Target, a DUF2867 domain-containing protein from Actinomycetes: MADPDYTDLFILPTDATSAGTPHQWARAALDDVAGRAGQFIWRVLLGLRLSSRRSPTHIAGWPIVGSGENWLVLQARSWMLTGNLVIYVDATQCALATVIRYDRRIAEPIWNTLSAKHRSLAPALLRDAWAVVHH

Starting binder, a nanobody numbered sequentially along its chain: EVQLVESGGGLVQAGGSLRLSCAASGRGGLVLAMGWFRQAPGKERTFVARIKMFEPGTYYADSVKGRFTISRDNAKNTVYLQMNSLKPEDTAIYYCAANVLREDGKRETYWGQGTQVTVSS

The site is a largely hydrophobic patch of target strands, including L9, I11, W71, V73, V86 and Y88, together with the N-terminal loop. All structures and binding outcomes here come from computation rather than experiment. Each round makes swaps in the reference, the best binder so far; residues being swapped are always the binder's.

What does G29P+L101K do to the starting design? G29 in CDR1 grazes target L9 and I11, while L101 in CDR3 rests on target T7 and L9.

Prediction: A large loss, with no reliable pose. Proline may distort the loop, or lysine may bring charge to a greasy contact.

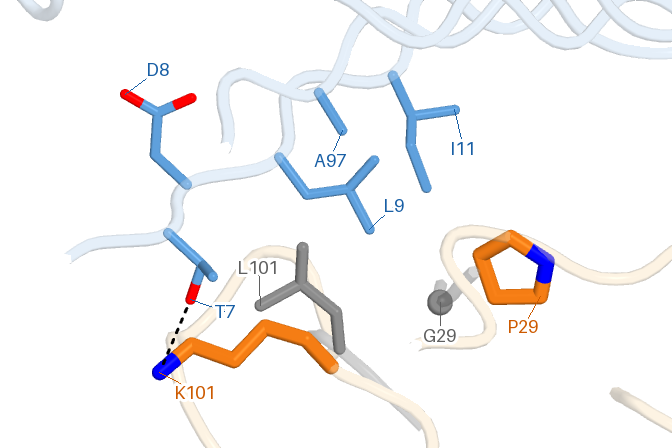
G29P+L101K near target T7, L9 and I11, with old side chains gray, new ones orange and target residues blue. Here and below, any dashes link polar atoms that lie close in one sampled model; some don't hold up in repeat predictions, and the text doesn't count them.

Is L30S an improvement? L30 in CDR1 lies against target L9, V86 and Y88.

Prediction: It scores far below the reference and cannot be placed confidently. Small, polar serine probably leaves this hydrophobic patch uncovered.

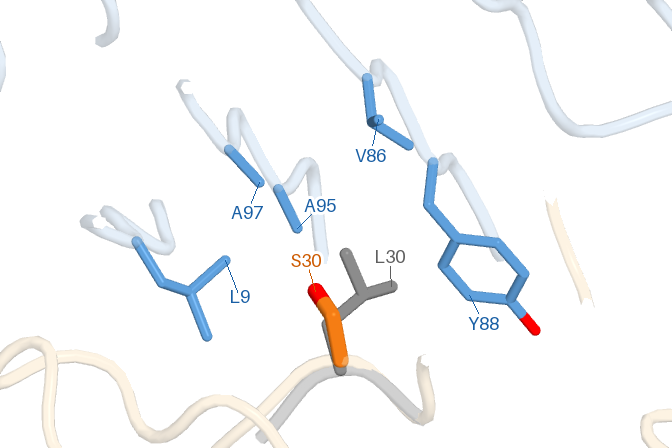
L30S laid onto the reference pose, near target L9, V86 and Y88.

How does L30M fare against the same three target residues?

Prediction: About level, so leucine stays. Methionine keeps target L9 and V86 and trades Y88 for A95 and A97, suggesting that another flexible hydrophobic chain can serve.

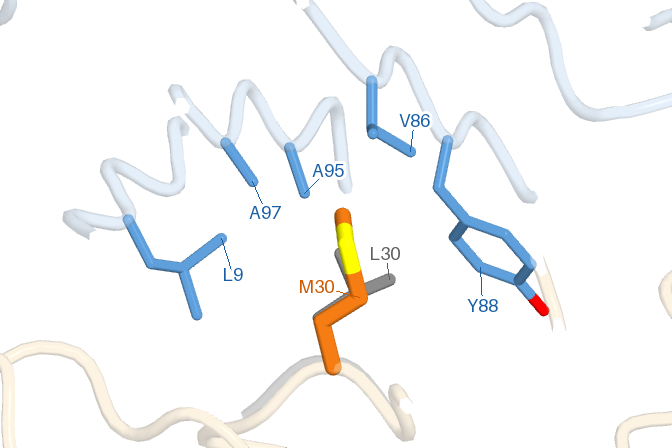
L30M among target L9, V86, Y88, A95 and A97.

What about G28W+L30I+F54G+G105Y? Besides L30, this replaces glycines that brush target I11 and T7, and F54 in CDR2, which sits on target W71, V73 and V86.

Prediction: A far poorer predicted binder, without a dependable pose. Removing the F54 ring is a plausible cause, but the swaps are not separated.

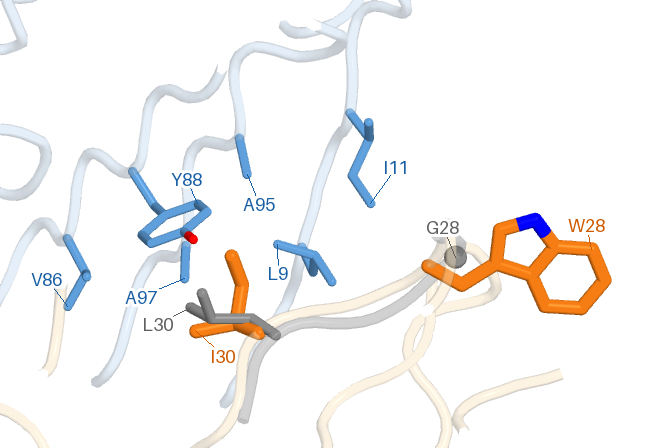
L30I and G28W overlaid on the reference pose, near target L9, I11 and Y88.

What comes of G29F+E55I? G29 skims target L9 and I11; E55 in CDR2 has no steady partner.

Prediction: A gain, and both swaps enter the reference. F29 only brushes target L9, I11 and Q93, and I55 target N84. Elsewhere, the backbone of binder A75 gains a hydrogen bond to target Y88. These contacts do not clearly explain the gain.

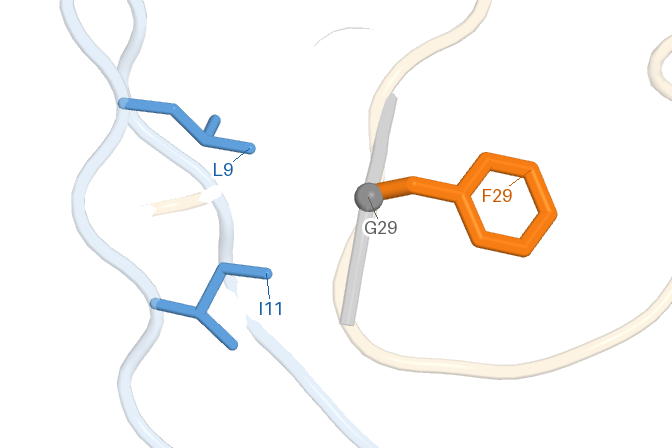
G29F beside target L9 and I11.

How does F54I+E103F compare? F54 covers target W71, V73, V86 and Y88. E103 in CDR3 lies along target L9, F10 and I11, hydrogen-bonding to the I11 backbone.

Prediction: It scores far below the reference, and its pose is uncertain. Losing the ring at 54, the hydrogen bond at 103, or both could be responsible.

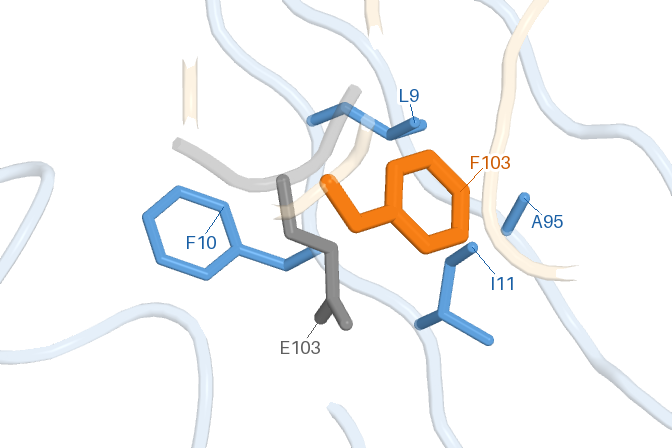
E103F laid onto the reference pose, near target L9, F10 and I11.

What does F29G+E103Y do? F29 lightly touches target L9, I11 and Q93, and E103 holds the target I11 backbone.

Prediction: A large loss, again with no trustworthy pose. Tyrosine may not fit where glutamate does, though the return to glycine could also matter.

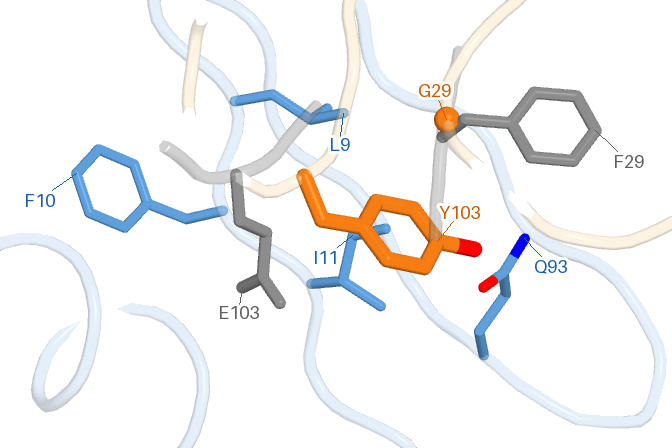
F29G+E103Y near target L9, F10, I11 and Q93.

Where does K52E+Y59V+L101V+R107Y land? In CDR2, K52 forms a salt bridge with target D3, and Y59 has no lasting contact. In CDR3, L101 meets target T7, D8 and L9, while R107 touches target T7 and bonds to the P4 backbone.

Prediction: It scores above the reference and replaces it. E52 and Y107 both hydrogen-bond to the target A2 backbone, Y107 rests on target P4 and T7, and V101 keeps target T7 and D8. Binder L32 reaches target V99, while the hydrogen bonds to target Y88 and I11 go. A closer hold on the N-terminal loop may explain the gain, but no single swap can be credited.

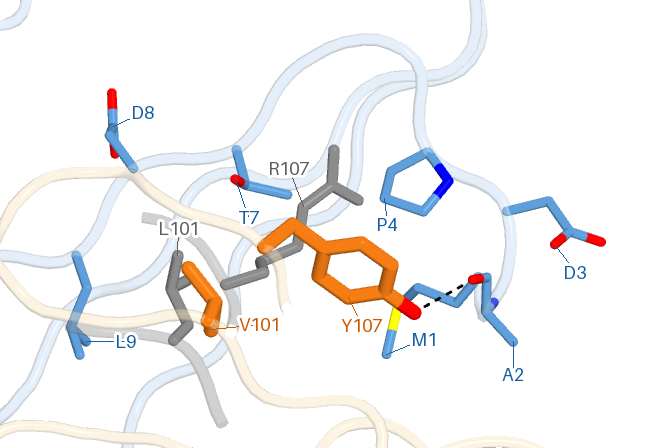
R107Y and L101V near target A2, P4, T7 and D8.

What happens with I55W? I55 now leans on target M1.

Prediction: A better predicted binder, and the new reference. Tryptophan spans target M1, V73, N84, V86 and V99 and hydrogen-bonds to N84. Its broad ring likely covers hydrophobic surface beyond isoleucine's reach while offering a polar NH.

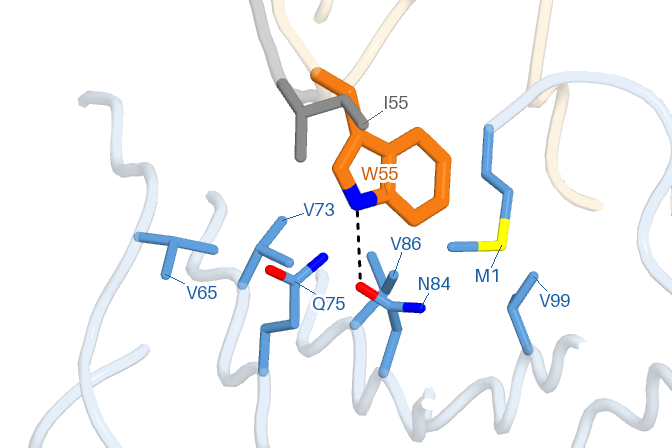
I55W among target M1, V73, N84, V86 and V99.

Does G28F+L30P+V101I+E103D help? G28 skims target L9 and I11, where E103 rests. L30 meets target L9, V86 and Y88, and V101 target T7, D8 and L9.

Prediction: It scores below the reference. F28 picks up target Y88, but P30 keeps only target L9, I101 only target T7, and D103 hardly reaches its partners. Thinner packing across the strands probably outweighs the new contact.

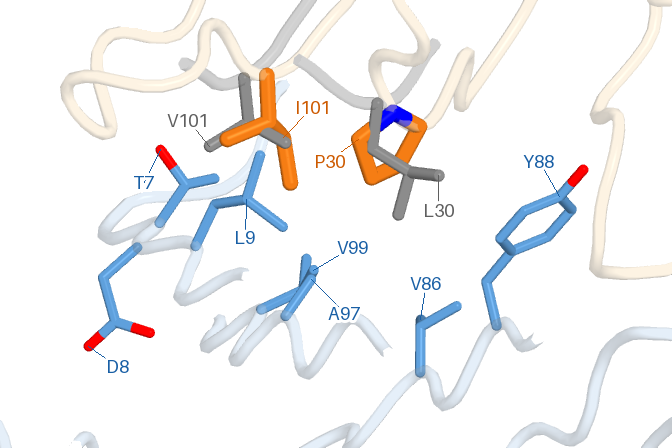
V101I and L30P near target T7, L9, V86 and Y88.

What does F54L do alone? F54 lies against target W71, V73, V86 and Y88.

Prediction: A large loss. Leucine retains only target W71 and V86, and binder W55 loses target N84 and V86. The ring seems both to fill this patch and to support its neighbour.

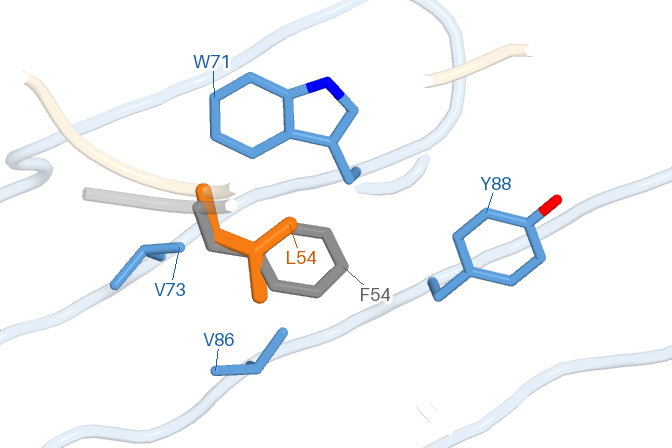
F54L against target W71, V73, V86 and Y88.

Does R102H matter? R102 in CDR3 grazes target L9.

Prediction: Essentially unchanged, and arginine stays. Histidine grazes the same residue, so this side chain probably contributes little.

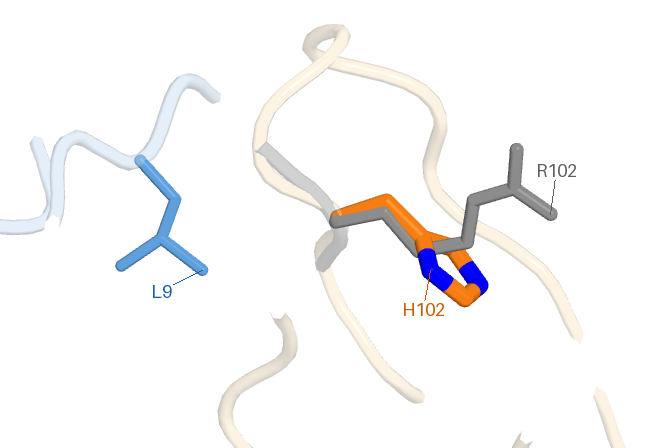
R102H beside target L9.

How does R50K+F54Y+V101A+G105F fare? R50 brushes target A2 and G105 target T7. F54 occupies the patch around target W71, and V101 meets target T7, D8 and L9.

Prediction: On a par with the reference, which stands. K50 still brushes target A2, Y54 keeps its partners except target Y88, A101 makes only faint contact, and F105 reaches target D8, F10 and R119. Gains and losses may cancel.

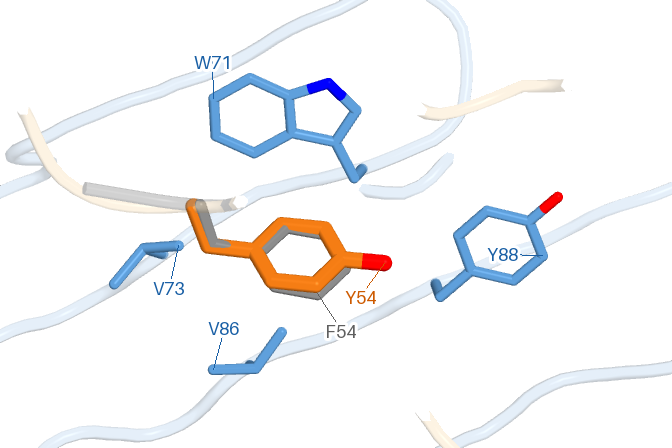
F54Y against target W71, V73, V86 and Y88.

What follows from E52W? E52 touches target M1 and hydrogen-bonds to the backbone of M1 and A2.

Prediction: No real change, so glutamate remains. Tryptophan keeps the bond to target M1 and lies along M1, A2 and D3, while binder R50 gains a salt bridge to target D3. This loop seems to accept either kind of partner.

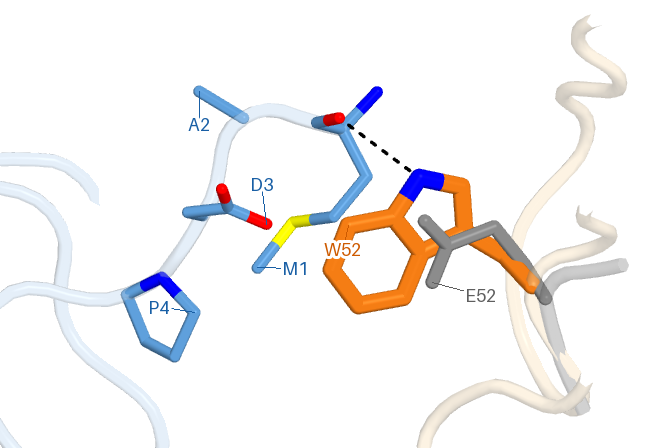
E52W beside target M1, A2, D3 and P4.

What does G105L bring? G105 in CDR3 only skims target T7.

Prediction: A similar score, and glycine stays. Leucine reaches target D8 and R119, but binder V101 loses target L9, perhaps offsetting the added contact.

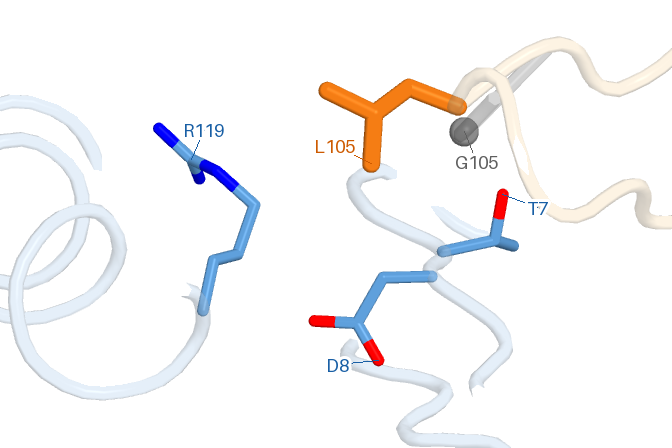
G105L near target T7, D8 and R119.

How does L30F+V101Y compare? L30 sits on target L9, V86 and Y88, and V101 on target T7, D8 and L9.

Prediction: It is predicted to bind far worse, with no reliable pose. One or both rings may be too bulky around target L9.

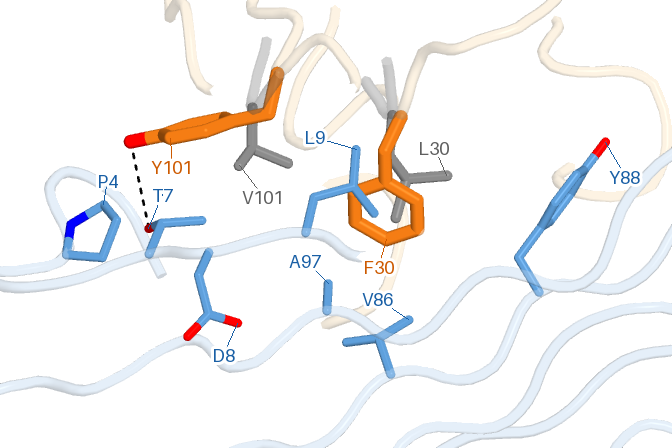
L30F+V101Y near target T7, L9, V86 and Y88.

What about L30I alone, replacing the leucine on target L9, V86 and Y88?

Prediction: Roughly even, and leucine is kept. Isoleucine retains only target L9, which binder V101 and E103 both lose. The contacts do not explain why this costs so little.

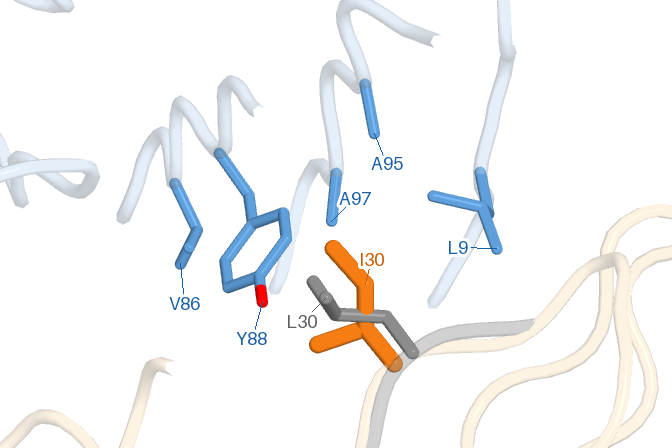
L30I near target L9, V86 and Y88.

The best design carries G29F+K52E+E55W+Y59V+L101V+R107Y and is predicted to bind far better than the start: EVQLVESGGGLVQAGGSLRLSCAASGRGFLVLAMGWFRQAPGKERTFVARIEMFWPGTVYADSVKGRFTISRDNAKNTVYLQMNSLKPEDTAIYYCAANVVREDGKYETYWGQGTQVTVSS

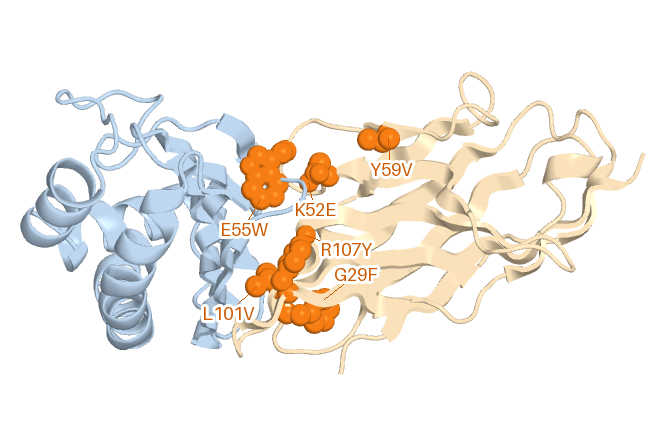
The final complex, with the target pale blue, the binder pale orange and side chains changed from the start as orange spheres.

The predictions favor a binder that covers the target's hydrophobic strands with positions 30, 54 and 55. Position 30 suits a medium hydrophobic chain against target L9, with leucine, methionine and isoleucine performing alike. Position 54 favors an aromatic ring on target W71, V73 and V86, and position 55 a tryptophan reaching target N84 and V99.

Around that core, the best design places a compact V101 on target T7, D8 and L9, E103 along target L9 and I11, and E52 and Y107 on the target's N-terminal loop. The evidence for 101, 103 and 107 comes only from combined swaps, while 52, 102 and 105 each tolerate an alternative.

The predictions argue against serine at 30 and against removing the ring at 54. Less certainly, since other swaps accompany them, they also disfavor proline at 29 or 30, phenylalanine at 30, lysine or tyrosine at 101, and replacing E103.